# Edits to a minibinder against a VRR-NUC domain-containing protein

The target was a VRR-NUC domain-containing protein.

Target sequence: MSFPQRRKTVNRSEEVEQAKVVRWSHLPAVRSLMPALRWLHHSPNGGRRDAFTGAQMKALGVKPGFPDLVLPARAGDSIGLIIEMKSDTGRASDAQKEWIEHFKAQGWETAIARSASEARTILCEYLGITPDSAPALDA

Starting binder sequence: MKPIELTEAEILIEAERLSPDVLRVKIIYKITGEIKEQILDEKKASTRILYRRVKRALKRAAQ

In silico complex, binder last:
């Protein structure tokens, strides 16, 4: 029987997918077509080790479950859009659900994306662009 | 059934009721000029942001 010490493997699929759509949003052709993407912002939800502990983040007002991506730009009848990034099997926590319901009540559009491709589609549709008319993620 | 024409800042929506729960929706994207037609079932929850916007716009027009 083998006894290798099992390393804790960090699942980074959500972070990788989020980074892909953020890089896409910085492309000049994308920003020209959808200028509002200048305001797409990732709000740190705590969990980064390199700058803060949990106690420090709470003291600075960080709250659990805040959405991963925020776009405070009006489109249609919505004053902004939030996107929660999830893995294929990930589910919104109770805290995340509370934030999503609150944003809906305040007139925001809300979405869950399980890939960079989904997030790209959400951003395009929110801003009134058919995804086929926008640069691809790997452009 | 008479088509309903709706206007949003980035899209123009034309909708025609085909049955009590089903609409034909034509969406015109103002920035690109693209046109999409979709069949929308009002009984089904929609995860797509576009369909949710269409449903809200139609609800406002019915008021």
């Amino acid at each position: 029987m083998s006894f290798p010490q099992r390393r804790k493997t960090v699942n980074r699929s959500e972070e990788v997918e989020q980074a892909k759509v953020v890089r896409w949003s910085h492309l000049p052709a994308v920003r020209s077509l959808m200028p509002a993407l200048r305001w797409l912002h990732h709000s740190p939800n705590g969990g980064r080790r390199d700058a803060f502990t949990g106690a420090q983040m709470k003291a600075l007002g960080v709250k659990p479950g805040f959405p991963d991506l925020v776009l405070p730009a009006r489109a249609g009848d919505s004053i902004g859009l939030i996107i929660e990034m999830k893995s294929d099997t990930g589910r919104a926590s109770d805290a995340q659900k509370e934030w999503i319901e609150h944003f809906k009540a305040q007139g925001w559009e809300t979405a869950i994306a399980r890939s960079a491709s989904e997030a790209r589609t959400i951003l395009c549709e929110y801003l009134g662009i058919t995804p086929d008319s926008a640069p691809a993620l790997d452009a | 059934m008479k088509p309903i024409e709706l206007t949003e800042a980035e899209i123009l929506i034309e909708a025609e009721r085909l049955s009590p729960d089903v609409l034909r929706v034509k969406i015109i994207y103002k920035i690109t000029g693209e046109i999409k037609e979709q069949i929308l079932d009002e009984k089904k929850a929609s995860t797509r942001i576009l369909y949710r916007r269409v449903k809200r716009a139609l609800k406002r027009a019915a008021q």

Nothing was measured at the bench; all structures and outcomes here were computed predictions.

1. The binder edits I31→M/R56→Y were disfavored by the calculation relative to the starting sequence, which served as the working design. A branched loop residue became a flexible methionine, and a positive charge on the helix gave way to an aromatic ring. Neither sequence could be placed reliably on the target, so no contacts explained the difference.

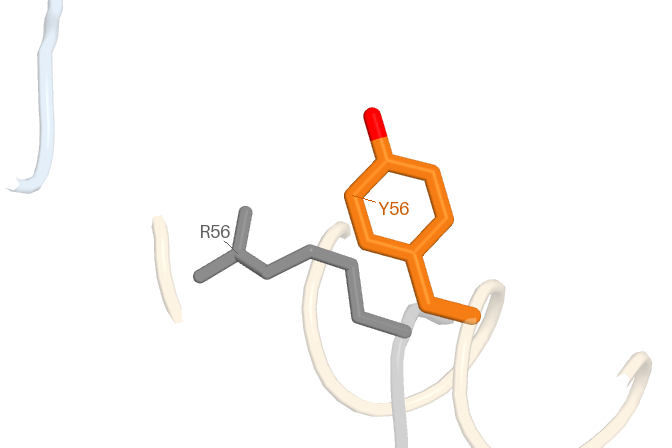
Binder edit R56→Y, with the old binder overlaid on the new pose, the old side chain gray and the new one orange; target residues, blue in the close-ups, were too distant to draw here. The close-ups each come from a single predicted structure, whose polar contacts are dashed; only those that persist from model to model count as bonds in the text.

2. T32→A/R48→E/I49→E was expected to hurt. It removed a hydroxyl from a binder loop and put two acids side by side on the helix, one reversing a charge and the other replacing a hydrophobic group. The binding geometry remained uncertain.

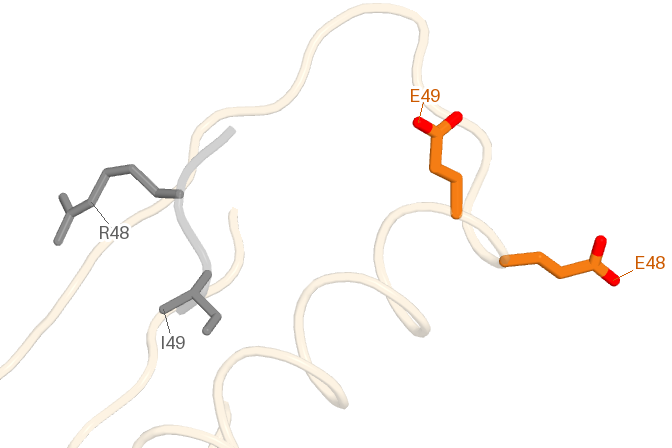
Binder edits R48→E/I49→E, with the old binder overlaid on the new pose and no target residue within drawing range.

3. The calculation also disfavored I11→F/R48→L/R60→Y. This variant enlarged a hydrophobic residue on the binder's second strand and exchanged two helix arginines for uncharged side chains. The added nonpolar surface brought no well-defined interface.

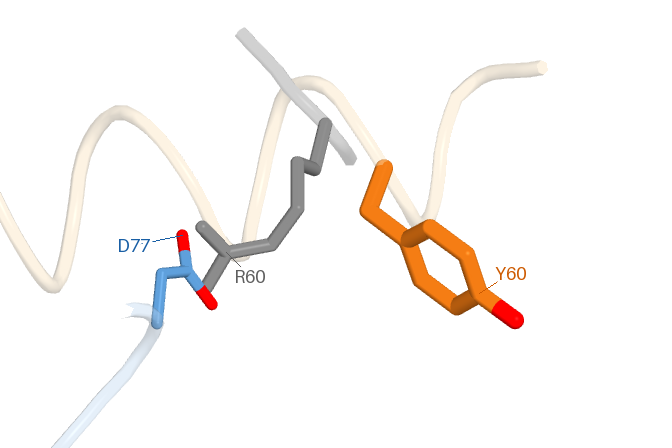
Binder edit R60→Y beside target D77.

4. With I49→R/L50→R, the predicted effect was again to hurt. Two adjacent aliphatic residues on the binder's helix became long cations. Such groups are costly to bury without an acidic partner, although no dependable model of the complex was available to test that explanation.

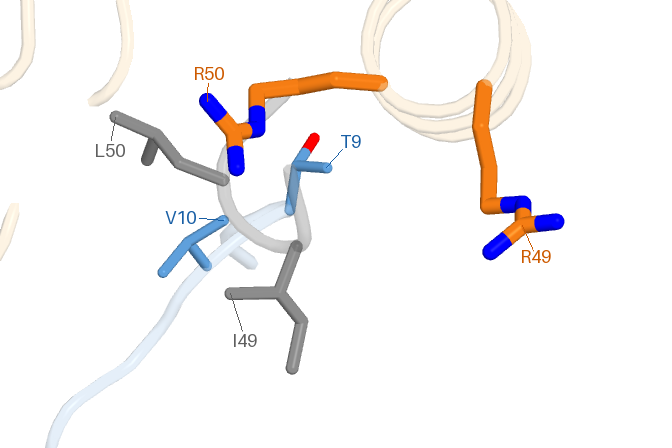
Binder edits I49→R/L50→R near target T9 and V10, with the old binder overlaid on the new pose.

5. E10→R/I28→K/K55→M was disfavored. The binder's second and third strands each gained a basic residue, while its helix lost one. The variant found no settled position on the target, and the three effects could not be separated.

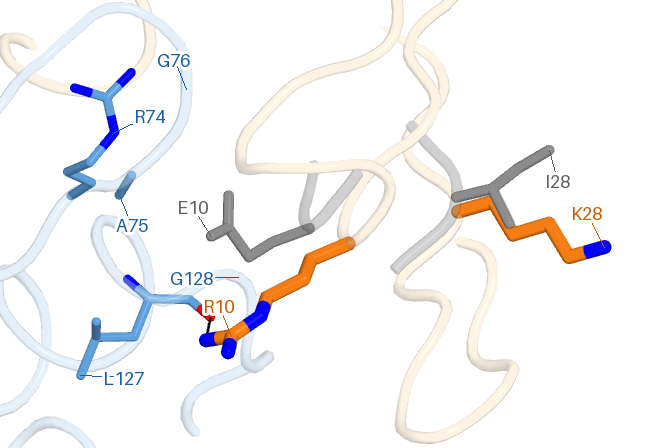
Binder edits E10→R/I28→K with target R74, A75, G76, L127 and G128.

6. Three helix edits, R48→K/L50→Y/R52→V, were together expected to hurt. The first kept a positive charge, the second added a phenol ring, and the third replaced a cation with a short, branched group. Valine suits a helix less well than arginine, which may have contributed, but the docking was too uncertain to supply a reason.

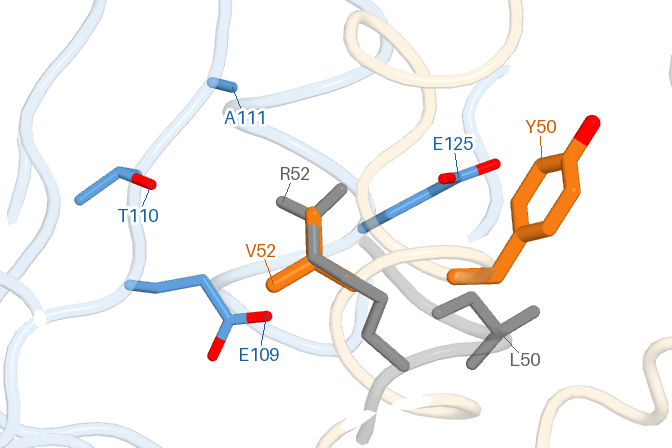
Binder edits L50→Y/R52→V with target E109, T110, A111 and E125.

7. E8→A/I31→M/R56→Y was disfavored against the working design. It repeated variant 1 and also removed an acid from a binder loop. That extra edit neither rescued the pair nor produced a trustworthy set of contacts.

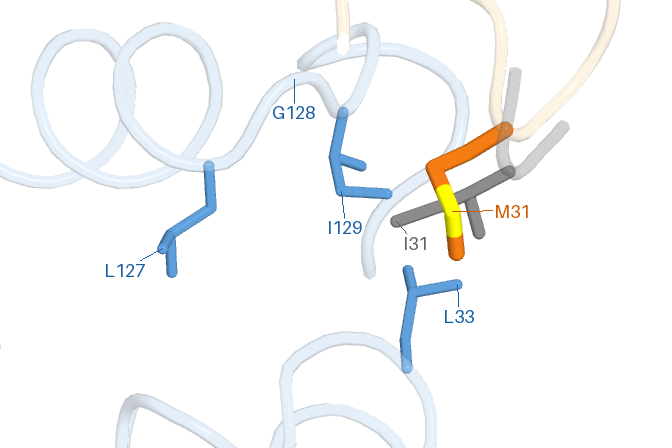
Binder edit I31→M with target L33, L127, G128 and I129.

8. The pair E10→R/I49→Y was expected to hurt. The binder's second strand underwent the same charge reversal as in variant 5, and its helix gained an aromatic ring tipped with a hydroxyl. With the placement still unresolved, either edit could have been responsible.

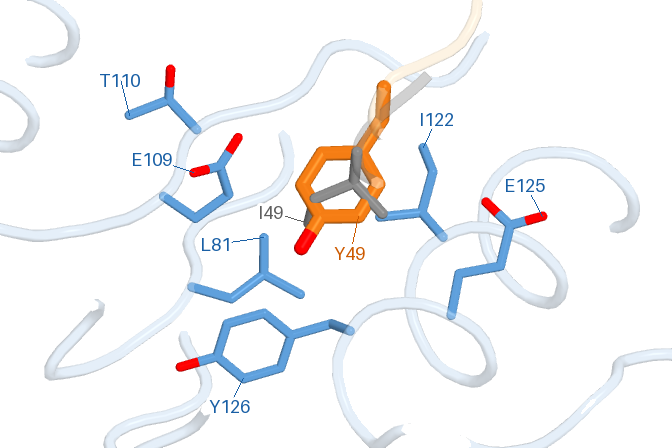
Binder edit I49→Y among target L81, E109, T110, I122, E125 and Y126.

9. I31→V/R48→D was disfavored by the calculation. It shortened a binder loop residue by one carbon and replaced a helix arginine with aspartate. Like the earlier edits at position 48, this one came with other changes and without a defined interface, so it did not show that the arginine itself was needed.

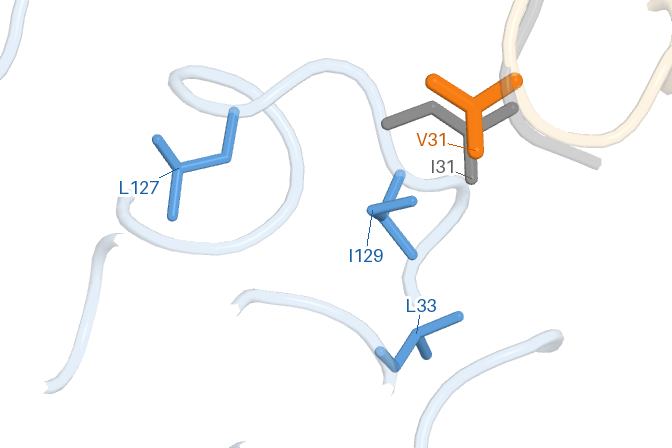
Binder edit I31→V with target L33, L127 and I129.

10. R53→L/R60→L was expected to hurt, and the starting sequence remained the working design. Leucine fits a helix well, but it cannot form the salt bridges and side-chain hydrogen bonds open to arginine. Whether the binder had lost any such bonds was unclear, because neither version docked convincingly.

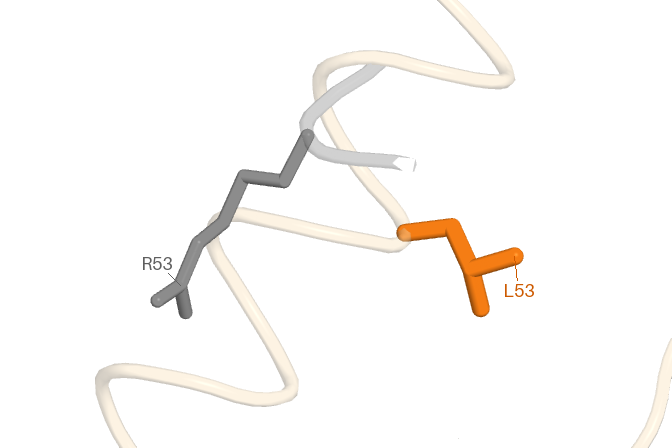
Binder edit R53→L, with the old binder overlaid on the new pose and no target residue near enough to show.

11. S46→V/I49→F was strongly favored by the calculation, and both edits passed into the working design. The binder now took up a well-defined position. Its F49, on the helix, nestled against target E109, A111, I122, E125 and Y126, whereas its V46, in the preceding loop, only grazed target T121. The phenyl ring plausibly covered this patch of strand and helix better than isoleucine could, meeting nonpolar groups and the carbon stems of the glutamates. Glutamate, arginine and even tyrosine at binder position 49 had all appeared in disfavored variants, which was consistent with a preference for a ring without a polar tip. The contacts thus pointed to F49, although no variant isolated it from V46.

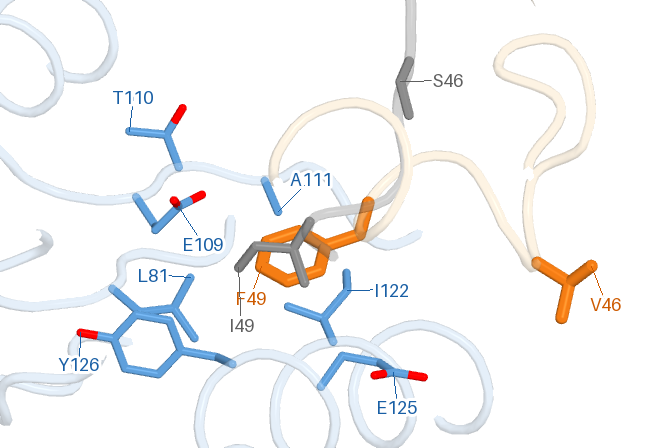
Binder edits S46→V/I49→F with target L81, E109, T110, A111, I122, E125 and Y126.

12. E8→H/Y29→F/I31→F was expected to hurt badly. In the working design, Y29 on the binder's third strand hydrogen-bonded to target E125 and lay against E125, G128, I129 and T130, while binder I31 rested on target I129 from the adjoining loop. Phenylalanine kept the ring at position 29 but lacked the hydroxyl, and at position 31 it added rigid bulk. The variant no longer docked reliably. Any relief from removing binder E8, which had sat near the similarly charged target D77, was apparently outweighed.

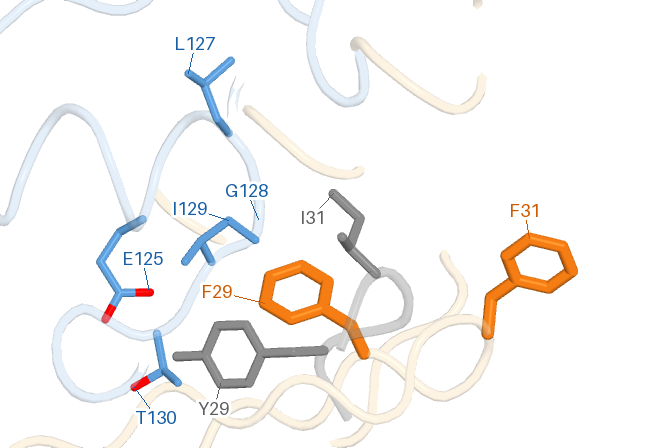
Binder edits Y29→F/I31→F, overlaid on the earlier design's pose, with target E125 and L127 to T130.

13. Y29→T/I31→D/L50→I was heavily disfavored, and the defined placement was lost again. Threonine retained a hydroxyl but was probably too short to reach target E125 or cover the neighboring loop as binder Y29 had. Aspartate put a charge where binder I31 had met the nonpolar target I129. Binder L50 had only brushed target E125, making the other two edits the likelier causes.

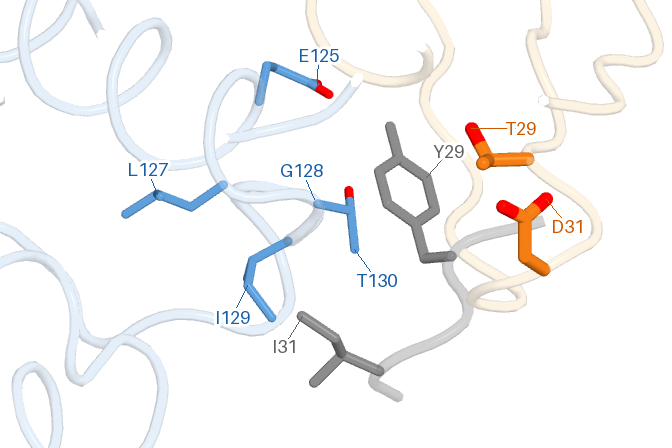
Binder edits Y29→T/I31→D, overlaid on the earlier design's pose, beside target E125 and L127 to T130.

14. The combination E8→L/A45→N/R56→G was expected to hurt greatly. Binder R56 had formed a salt bridge with target E109; glycine removed that charge and may also have loosened the helix. Binder A45, lightly touching target E118 from a loop, became larger and polar. As in variant 12, removing the binder's acid near target D77 did not save the combination, and the new contacts could not be assigned with confidence.

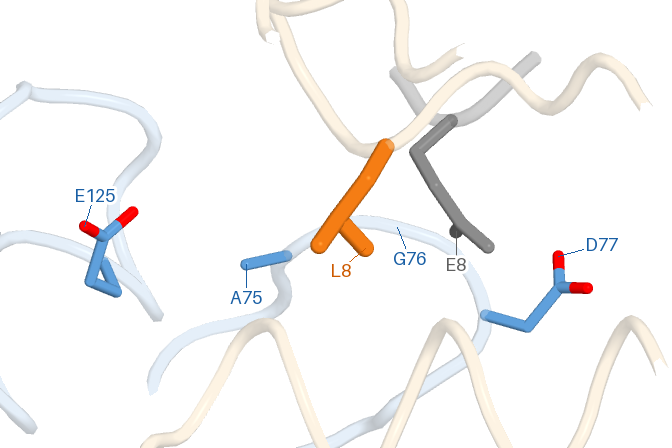
Binder edit E8→L, overlaid on the earlier design's pose, with target A75, G76, D77 and E125.

15. A9→L/F49→L was strongly disfavored by the calculation, leaving the complex ill-defined. Leucine kept binder position 49 hydrophobic but gave up the broad ring that had lain against target I122, Y126 and their neighbors. Taken with the starting isoleucine, this suggested that hydrophobicity alone was insufficient there. Crowding could also have contributed, since a larger residue replaced binder A9, which had just reached target G76.

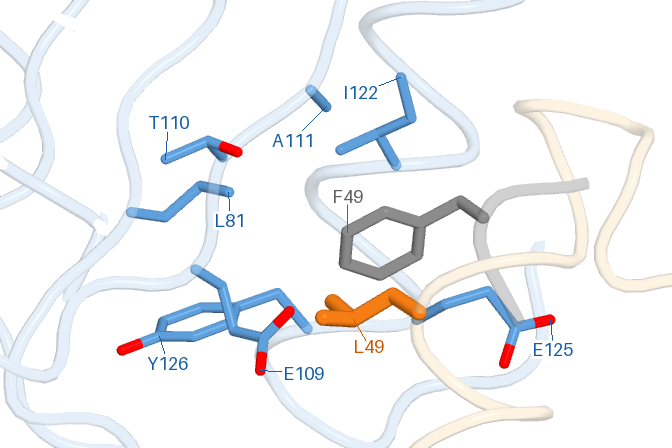
Binder edit F49→L among target L81, E109, T110, A111, I122, E125 and Y126.

16. E10→Q/R17→K/I28→K was expected to help greatly, and all three edits were carried forward. Binder E10, on the second strand, had made only glancing contact with target L127 and G128. Q10 hydrogen-bonded to both the backbone and the side chain of target E125 and leaned on G128. An amide can donate hydrogen bonds to an acid that would repel a carboxylate, which probably explained the closer fit.
Nearby, binder T7 settled against target A75 and G76, and binder E8 gained a hydrogen bond to the G76 backbone while losing its close approach to target D77. Packing was lost between binder I11 and target G128, and between binder F49 and target A111. Binder positions 17 and 28 had no persistent target contact before or after, so Q10 was the likeliest contributor, though it was never tested alone.

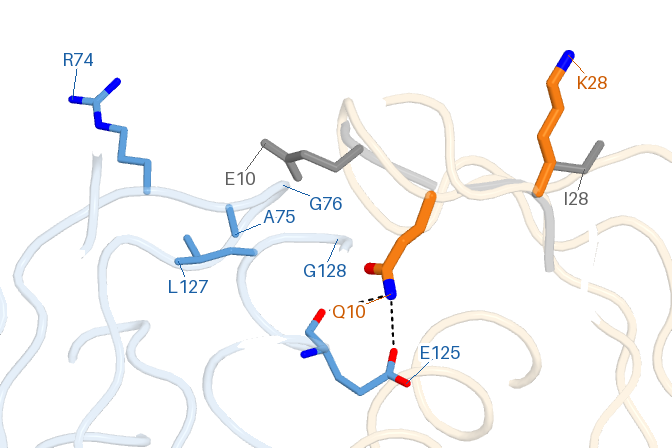
Binder edits E10→Q/I28→K with target R74, A75, G76, E125, L127 and G128.

17. E8→S/E34→K was sharply disfavored. On the binder's fourth strand, E34 had hydrogen-bonded to target T130 and S133, whereas K34 merely rested against T130, presumably because lysine cannot accept bonds from hydroxyls as a carboxylate does. Binder S8 lost the bond to the target G76 backbone and only skimmed A75 and G76. The changes spread: binder Q10 lost its bonds to target E125, and binder T7 left target G76. New packing of binder F49 on target A111 and binder R53 on target E109 evidently did not compensate.

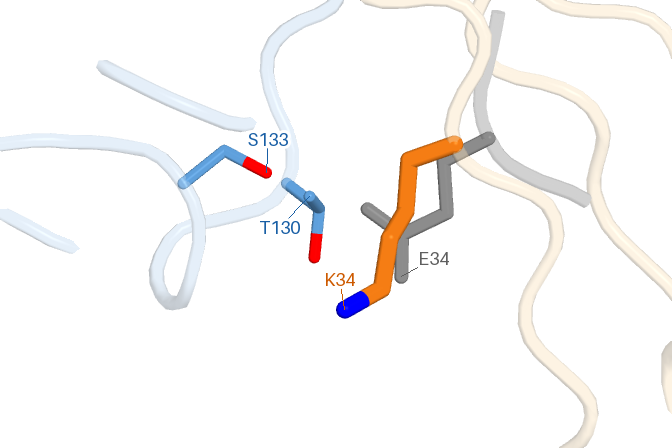
Binder edit E34→K beside target T130 and S133.

The best design overall was variant 16, carrying E10→Q/R17→K/I28→K/S46→V/I49→F. It was strongly favored over the start and had a confidently predicted interface.

Final binder sequence: MKPIELTEAQILIEAEKLSPDVLRVKIKYKITGEIKEQILDEKKAVTRFLYRRVKRALKRAAQ

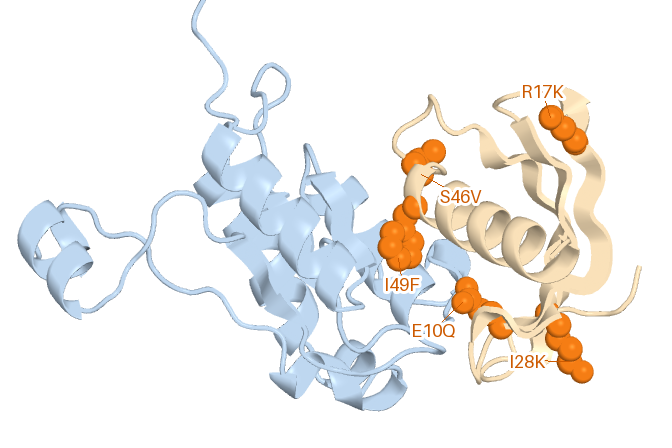
The final complex, with the target pale blue, the binder pale orange and side chains changed from the start as orange spheres.

Against this target, the predictions favored two aromatic anchors. Binder F49 lay against target L81, E109, I122, E125 and Y126. Binder Y29 combined a hydrogen bond to target E125 with packing along G128 to T130, supported by the aliphatic binder I31 on target I129. Smaller contacts came from binder T7 on target A75 and G76, and binder A45 on target E118.

Around these anchors, the favored design gave the target's acids hydrogen-bond donors or positive charges. Binder Q10 offered a neutral amide to target E125. Salt bridges joined binder R53 and R56 to target E109, binder R60 to target D77, and binder K36 to target D132, with R53 also bonding to the target backbone at E125 and Y126. The binder's own acids had a place where they found hydrogen-bond partners: E34 at target T130 and S133, and E8 at the target G76 backbone.

The predictions argued against aliphatic, charged or hydroxyl-bearing residues at binder position 49, a charge at 10, loss of either ring or hydroxyl at 29, and a ring or acid at 31. They also disfavored removing the interface arginines, shortening E8 or reversing the charge of E34. Because every variant combined edits, each of these preferences remained an inference.